Side-chain substitutions in a minibinder against an Aeribacillus sugar nucleotidyltransferase

The target is a sugar nucleotidyltransferase from Aeribacillus, possibly a single domain of the full protein. Its site combines helices and loops near the N-terminus with a helical stretch near the C-terminus, and presents aromatic, aliphatic and charged side chains. The 94-residue minibinder faces it with its first strand and a helix. None of these binders has been made or assayed, and all structures and binding effects are predictions.

Target sequence: MKGVILAGGKGTRLKPFTNVINKHLLPVGKFPMICWPISRLKEAGIKDILIVTNEEHLPQFFKIIGNGESLNVNIQYTIQKEPNGIGDGVRKAEFFTNGDPFVLLLGDNIFEMNLSSFLKSFEKSGNEAQLFLKEVDEPSRYGVAFLDKEKKEITDLVEKPTYSKSNLCITGIYLYKPVVFHVLNEIKPSLRGEYEITDVNRKFLEKGTIGFSYVEGFWSDAGTYESWVDANLFAFHQINSKV

Starting binder sequence: MKYKEDDALYAQYALFEVNGASVDIKIYIFKNKDKKKLDLIVNVEASDSEGNEKILELEETIYIKDLKKELLKAMIEAHTFAVNFVEEVKKRLQ

Predicted structure:
Amino acid sequence: MKGVILAGGKGTRLKPFTNVINKHLLPVGKFPMICWPISRLKEAGIKDILIVTNEEHLPQFFKIIGNGESLNVNIQYTIQKEPNGIGDGVRKAEFFTNGDPFVLLLGDNIFEMNLSSFLKSFEKSGNEAQLFLKEVDEPSRYGVAFLDKEKKEITDLVEKPTYSKSNLCITGIYLYKPVVFHVLNEIKPSLRGEYEITDVNRKFLEKGTIGFSYVEGFWSDAGTYESWVDANLFAFHQINSKV
Amino acid sequence: MKYKEDDALYAQYALFEVNGASVDIKIYIFKNKDKKKLDLIVNVEASDSEGNEKILELEETIYIKDLKKELLKAMIEAHTFAVNFVEEVKKRLQ
């Protein structure tokens, strides 16, 4: 199983920090933000990692993160030239994944949950996609999942709903089988001009081949000052606990 | 500085070029001996190929009344200090 990290985007909600450095290279504690999802992939036994970023920021990533040798992983890079959404970023990973199932992580997702058991379960399952869900206070910021609690099944997926009875956010943690690249050819850009990951996942919902798990423990998307500070508070607690 | 870098709770390093000058930015947050306090340290340095150098430091002690609020404020202040330094380097090397 391979790992794919999406580290595109300009990080406009974190200005002025992002005027100088890519968002995913800003610190969480003592480490660049992206080192946290890299660590989760390594912990789960994943050695081959692709980072998808933009051309402008690639030199920063290579200088700070490198090829992964110091982390005992293999890191490759590819470029998403246009900010055409998460789905387009995933499309850039097809050659790297080379017919293997993979973990997709958004580079700003900071979490403590170990993925290894979920990877093993997913590989043996009939599911083609797996989502990871977290209860949140402001579901309108996120893609949201609706569940049939008796059957333990996803019933709907809605991108950034204005009003929602569900508070289950779809986190930036995904598992996919290679068929996702065929599904990506079937979707069209959203009204905002992006290839939305929610539209990809809705295709798997229609096929009945999507599963879910809950994210246990800390999770933050680190995409705002508040969520970024929450991630830093989490990192401070980890450091103090080990001292 | 009065702390070891390994003891930092938060550490940012950035090195890049601005108008032919090398700019080095380091931001640290340390836990003070007084557990009700944090120390913010920002070091900014620029040097060019002609031997001109500028070095500035910000050091501030932060009393913790609400850790999340104080940490957010410190991070914004540190970044603003660093960005202002970069803009000064741009102006003086025109």
């Amino acid at each position: 199983m391979k790992g794919v990290i999406l580290a595109g985007g300009k990080g406009t909600r974190l200005k002025p920090f992002t005027n100088v450095i890519n968002k995913h290279l800003l610190p969480v504690g003592k480490f660049p933000m992206i080192c946290w999802p890299i660590s989760r992939l390594k912990e789960a036994g994943i050695k081959d990692i692709l980072i998808v970023t933009n051309e402008e920021h690639l030199p920063q990533f290579f200088k700070i993160i490198g090829n992964g040798e110091s982390l005992n992983v293999n890191i490759q890079y590819t470029i998403q030239k246009e900010p055409n959404g998460i789905g387009d970023g995933v499309r850039k990973a097809e050659f790297f994944t080379n017919g293997d199932p993979f973990v997709l992580l958004l580079g700003d997702n900071i979490f403590e949950m170990n993925l290894s058991s979920f990877l093993k379960s997913f590989e043996k399952s009939g599911n083609e996609a797996q989502l990871f869900l977290k209860e949140v206070d402001e579901p309108s910021r996120y893609g949201v999942a609706f569940l049939d609690k008796e059957k333990k099944e996803i019933t709907d997926l809605v991108e950034k709903p204005t009003y929602s009875k569900s508070n289950l956010c779809i986190t930036g943690i995904y598992l996919y089988k290679p068929v996702v690249f065929h599904v990506l050819n079937e979707i069209k850009p959203s009204l905002r001009g992006e290839y939305e990951i929610t539209d990809v996942n809705r295709k798997f919902l229609e096929k009945g081949t999507i599963g879910f798990s809950y994210v246990e423990g800390f999770w933050s998307d680190a995409g705002t000052y508040e969520s970024w500070v929450d991630a830093n508070l989490f990192a401070f607690h980890q450091i103090n606990s080990k001292v | 500085m009065k702390y070891k870098e390994d003891d930092a709770l938060y550490a940012q390093y950035a090195l890049f070029e601005v108008n032919g000058a090398s700019v080095d930015i380091k931001i640290y947050i340390f836990k003070n001996k007084d557990k009700k306090k944090l120390d913010l340290i920002v070091n900014v340095e620029a040097s060019d190929s002609e031997g001109n150098e500028k070095i500035l430091e910000l050091e501030e002690t932060i009393y913790i009344k609400d850790l999340k609020k104080e940490l957010l404020k410190a991070m914004i202040e540190a970044h603003t200090f660093a960005v202002n330094f970069v803009e000064e380097v741009k102006k003086r090397l025109q």

All substitutions are in the binder. Each design is compared with the parent sequence, the best one up to that point, and its substitutions are carried forward only where stated.

The M75T/V83K design is a poorer predicted binder than the starting sequence. In the parent's helix, M75 lies against target W228 and N232, and V83 against target P16. The variant has no reliable placement on the target. A short polar threonine and a charged lysine may both suit these largely nonpolar contacts poorly, but their effects cannot be separated.

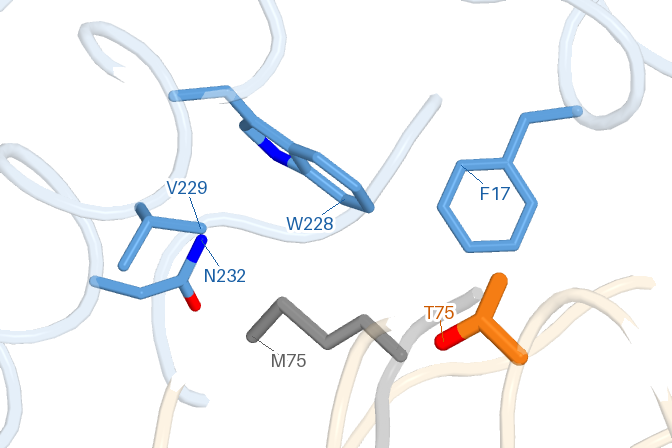
M75T overlaid on the parent's pose near target F17, W228, V229 and N232, with the old side chain gray, the new one orange and target residues blue. These views use one predicted model apiece and draw its polar contacts as dashes; the description keeps to bonds found in a majority of the models.

With D6W/M75V, predicted binding is reduced, and the binding geometry is uncertain. The parent's loop residue D6 makes a backbone hydrogen bond to target K30. Valine at 75 is nonpolar but, like threonine, short and β-branched, so both may lack methionine's reach toward target W228. The bulky W6 could also be responsible.

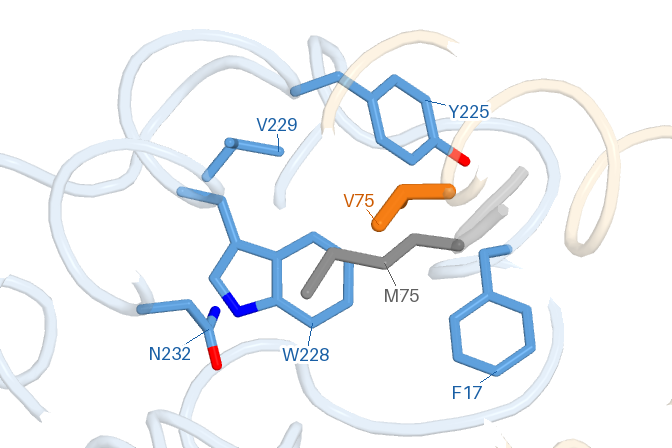
M75V beside target Y225, W228, V229 and N232.

L67F/V83Q leaves predicted binding essentially unchanged. Both positions are in the helix. F67 keeps leucine's contact with target L233 and also reaches F236, while Q83 rests against target P16 as valine did. Binder I76 loses its contact with target Y225. The pair is tolerated but is not carried forward.

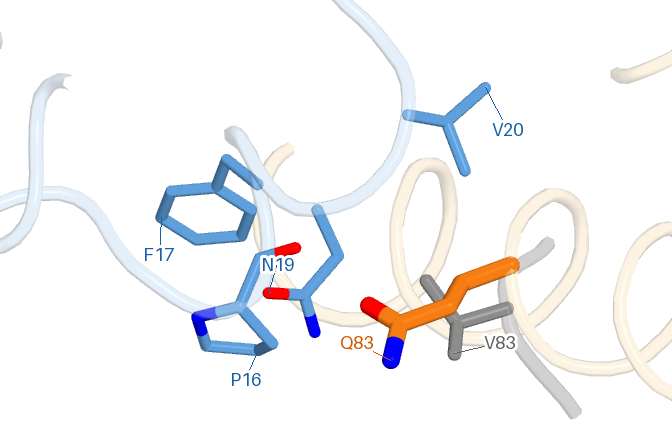
V83Q beside target P16, F17, N19 and V20.

A8R/Q12M/L71V comes out behind in the prediction. In the parent, loop residue A8 only grazes target K30, strand residue Q12 lies against target P27, and helix residue L71 covers target V229, L233 and F236. The variant cannot be placed with any certainty. Arginine near K30 could be repelled, methionine lacks glutamine's amide, and valine may underfill the hydrophobic patch.

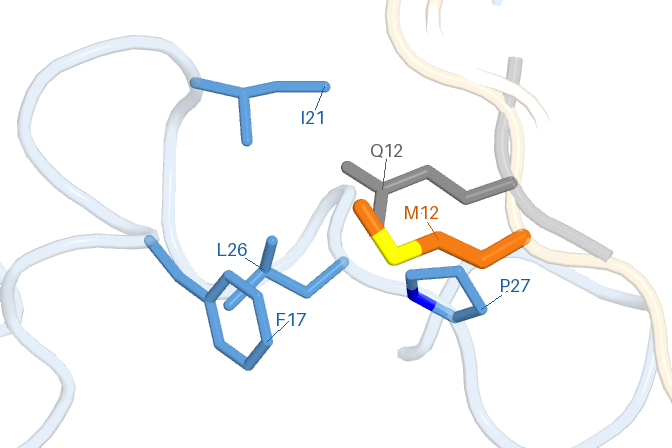
Q12M overlaid on the parent's pose near target F17, I21, L26 and P27.

With Y13H/V83W, predicted binding is improved. On the first strand, Y13 has no persistent target contact and H13 only brushes target I64. In the helix, W83 extends valine's contact with target P16 to N19 and V20. Neighboring contacts rearrange, with binder I76 moving from target Y225 to F17 and binder L72 also leaving Y225. The broad indole ring plausibly covers more target surface, although its effect is not isolated. This design becomes the parent sequence.

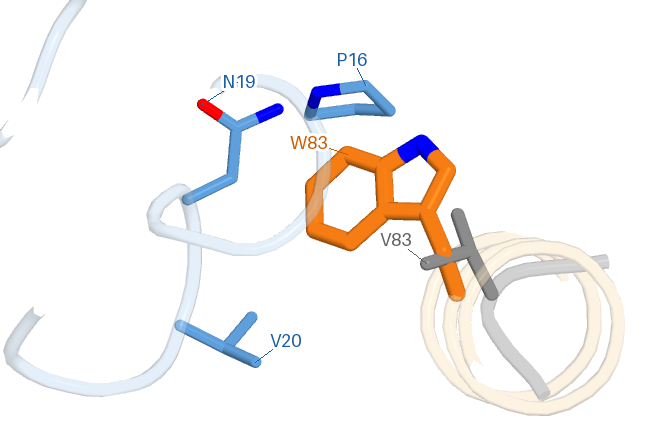
V83W beside target P16, N19 and V20.

L9E/L15F/T80I is predicted to weaken binding greatly. The parent's strand residues L9 and L15 contact target F236 and K63, respectively, and helix residue T80 is at the edge of target F17. No well-defined complex emerges for the variant. A carboxylate against the F236 ring is a likely penalty, though the larger side chains at 15 and 80 could also crowd the interface.

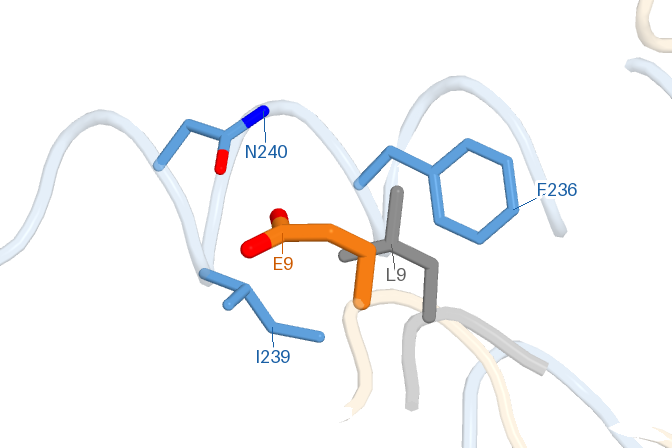
L9E overlaid on the parent's pose near target F236, I239 and N240.

For L9V/L71W, predicted affinity is much lower, and the binder's position is unresolved. In the parent both leucines contact target F236, and L71 also meets L233. The replacements remain hydrophobic, which suggests a problem of shape: valine may be too short on the strand, or tryptophan too large on the helix.

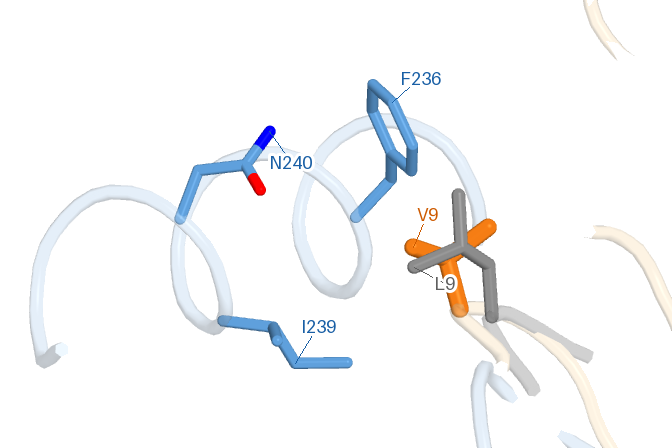
L9V beside target F236, I239 and N240.

A11V alone gives a poorer predicted binder. Like alanine, valine at this strand position makes a backbone-to-backbone hydrogen bond with target G29 and contacts K30. Farther away, binder M75 loses target N232 and I76 loses target F17, while L72 regains target Y225. The local contacts do not explain the decline, though the branched side chain may nudge the helix indirectly.

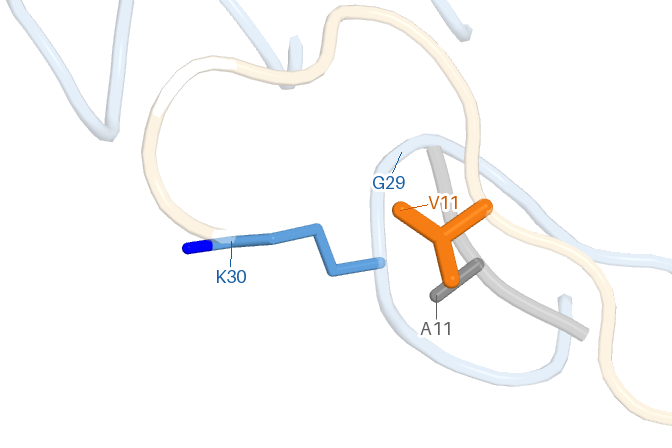
A11V beside target G29 and K30.

I29F is predicted to strengthen binding greatly. On the binder's second strand, I29 has no lasting contact with the target, whereas F29 reaches target F236, and the binder shifts on the site. Binder L9 gains target N240. Binder Y10 leaves target P27 and W228 for K30 and a backbone hydrogen bond to N240, and D6 loses its bond to target K30. The gain belongs to this one substitution, and probably reflects both the aromatic pairing and the reseated first strand. This design becomes the parent sequence.

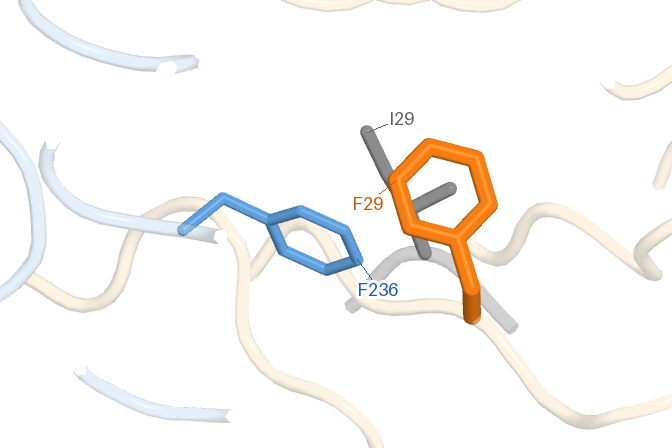
I29F beside target F236, with the previous binder overlaid on the new pose.

Y10L/A11V/F16Y, all on the first strand, comes out ahead in the prediction. L10 preserves tyrosine's contact with target K30 and the backbone bond to N240. Position 11 now faces target F236, with either alanine or valine, so its setting differs from that of the earlier A11V. Binder F16 contacts target I21 and P27, whereas Y16 contacts I21, P32 and I64 and hydrogen-bonds to the backbone of target L25. The added hydroxyl is a plausible source of the gain, but is not examined alone. All three substitutions enter the parent sequence.

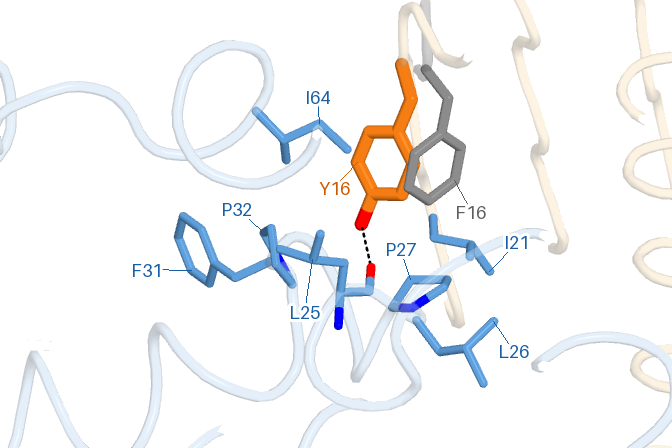
F16Y among target I21, L25, P27, P32 and I64.

V11A/F29W/L71K is a much poorer predicted binder, with no dependable docking arrangement. In the parent, strand residues V11 and F29 both contact target F236, and helix residue L71 lies against target V229 and L233. Lysine would bring a charge into that aliphatic patch, and tryptophan may not fit where phenylalanine does.

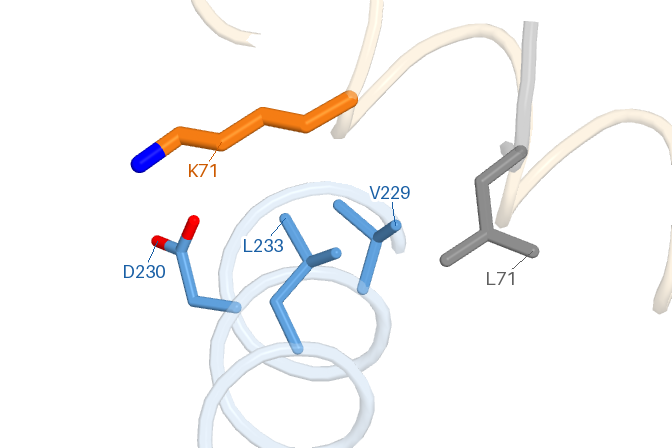
L71K overlaid on the parent's pose near target V229, D230 and L233.

With N19L/L71Y/L72I, predicted binding is sharply reduced. The parent's loop residue N19 makes only glancing contact with target V20, while L71 and L72 together cover target Y225, V229 and L233. The variant's contacts cannot be assigned reliably. A bulky tyrosine next to a β-branched isoleucine may spoil the fit between the helices.

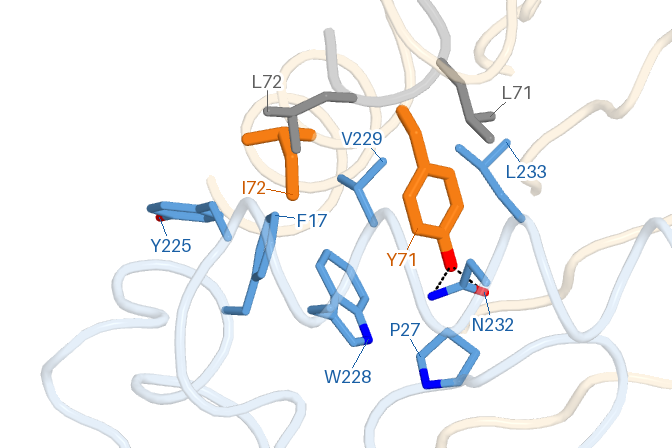
L71Y and L72I near target Y225, W228, V229, N232 and L233.

Q12K/E17N falls far behind in the prediction and yields no settled complex. On the parent's first strand, Q12 hydrogen-bonds to the backbone of target P27 and to N232, and E17 forms a salt bridge with target K63. Lysine cannot accept a hydrogen bond as an amide can, and asparagine lacks the charge for the salt bridge. Either change could underlie the loss.

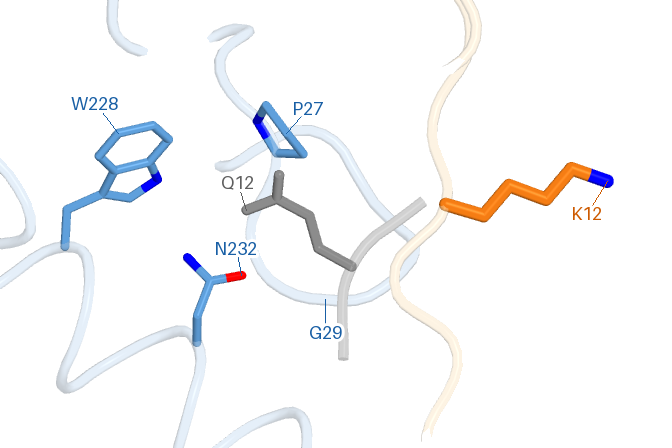
Q12K overlaid on the parent's pose near target P27, G29, W228 and N232.

Predicted affinity for K68S/L71E is far lower, and its placement is in doubt. In the parent's helix, K68 lies along target V229 and L233 and forms salt bridges with E226 and D230. Serine can supply neither the reach nor the charge. Glutamate at 71 would put an acid on the hydrophobic patch, close to those acidic target residues.

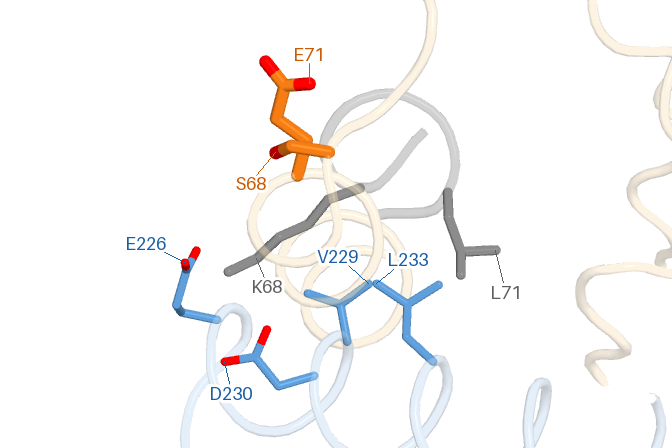
K68S and L71E overlaid on the parent's pose near target E226, V229, D230 and L233.

V11A/E87L makes no appreciable difference to predicted binding. On the strand, A11 still contacts target F236, and on the helix, L87 meets target V20 as glutamate did. Binder L71 gains a contact with target N232. Unless the effects cancel, valine at 11 contributes little and position 87 needs no charge. The parent sequence is retained.

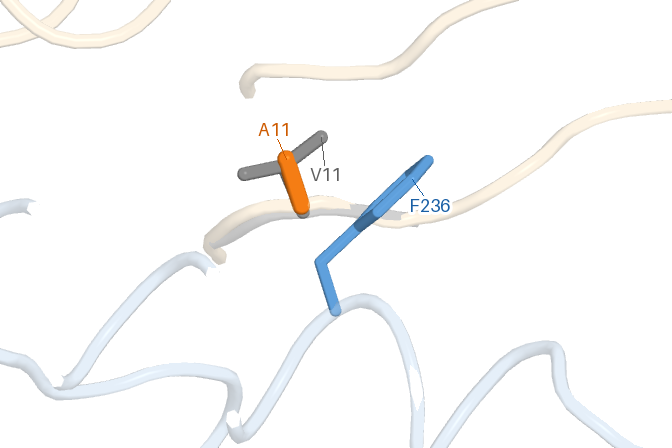
V11A beside target F236.

H79L on its own is predicted to weaken binding substantially. From the helix, H79 contacts target F17, P27 and W228; leucine keeps F17 and W228 but loses P27. Binder Q12 also loses its hydrogen bond to the P27 backbone, Y16 loses target P32, and W83 loses target L26. New contacts from binder V18 to target V20 and from W83 to the target F17 backbone do not compensate. The flat, polar imidazole appears to organize this region in a way leucine cannot.

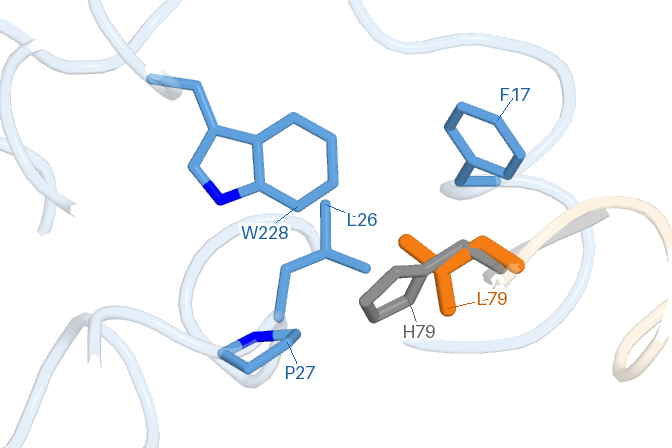
H79L among target F17, L26, P27 and W228.

With Q12N, predicted binding is reduced. Asparagine preserves the hydrogen bonds to the target P27 backbone and N232, and lies closely against both residues. Along the same strand, however, binder L9 and L10 lose their interactions with target N240. The shorter side chain may keep its bonds only by pulling the strand out of position.

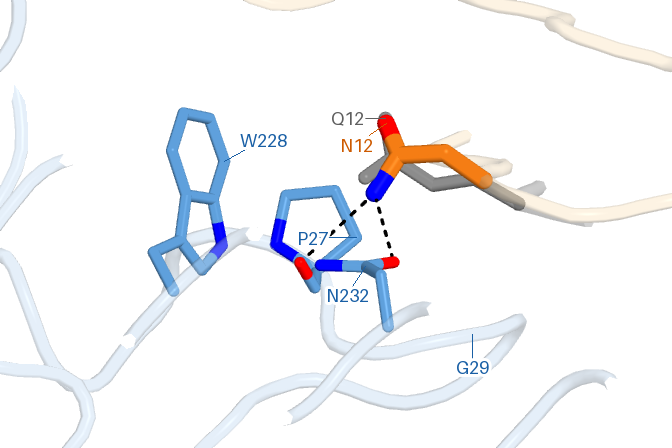
Q12N beside target P27, G29, W228 and N232.

Q12E/L71F/L72M is a far poorer predicted binder. E12 keeps the hydrogen bond to target N232 but loses the one to the P27 backbone, as expected when a carboxylate replaces an amide donor. In the helix, F71 adds target N232 to leucine's contacts with V229 and L233, and M72 retains target Y225 and V229. Binder L9 loses target N240, and K68 loses target V229. The missing donor is a reasonable explanation, although the helix substitutions may contribute.

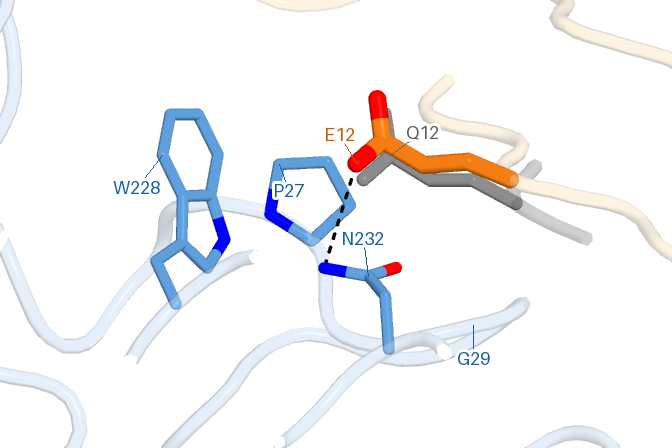
Q12E beside target P27, G29, W228 and N232.

The best design overall carries Y10L/A11V/Y13H/F16Y/I29F/V83W. It is a far better predicted binder than the starting sequence, and its interface is modelled with confidence.

Final binder sequence: MKYKEDDALLVQHALYEVNGASVDIKIYFFKNKDKKKLDLIVNVEASDSEGNEKILELEETIYIKDLKKELLKAMIEAHTFAWNFVEEVKKRLQ

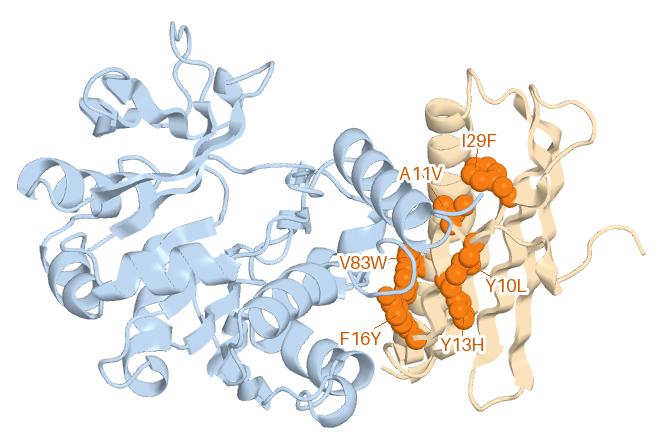
The final complex, with the target pale blue, the binder pale orange and side chains that differ from the start shown as orange spheres.

The predictions favor a binder that covers the target's hydrophobic surfaces with closely fitted side chains. Around target F236, this means phenylalanine at binder position 29, the clearest single gain, with leucine at 9. Along target Y225, W228, V229 and L233, it means leucines at 71 and 72 and a long methionine at 75. Against target F17, V20 and I21, tryptophan at 83 is favored, with histidine at 79 fitting among target F17, P27 and W228.

The favored polar groups each have a partner. Binder Q12 offers an amide of suitable length to target P27 and N232, and Y16 a hydroxyl to the target L25 backbone. Binder K68 pairs with target E226 and D230, and E17 with target K63, while the first strand's backbone bonds to target G29 and N240.

The predictions argue most directly against leucine at 79 and asparagine at 12. From combined substitutions, and so less certainly, they also disfavor charged, shorter or bulkier residues at 71, short or acidic ones at 9, β-branched ones at 75, and removal of the salt bridges. Positions 67 and 87 appear more permissive, as does 11 once it faces target F236.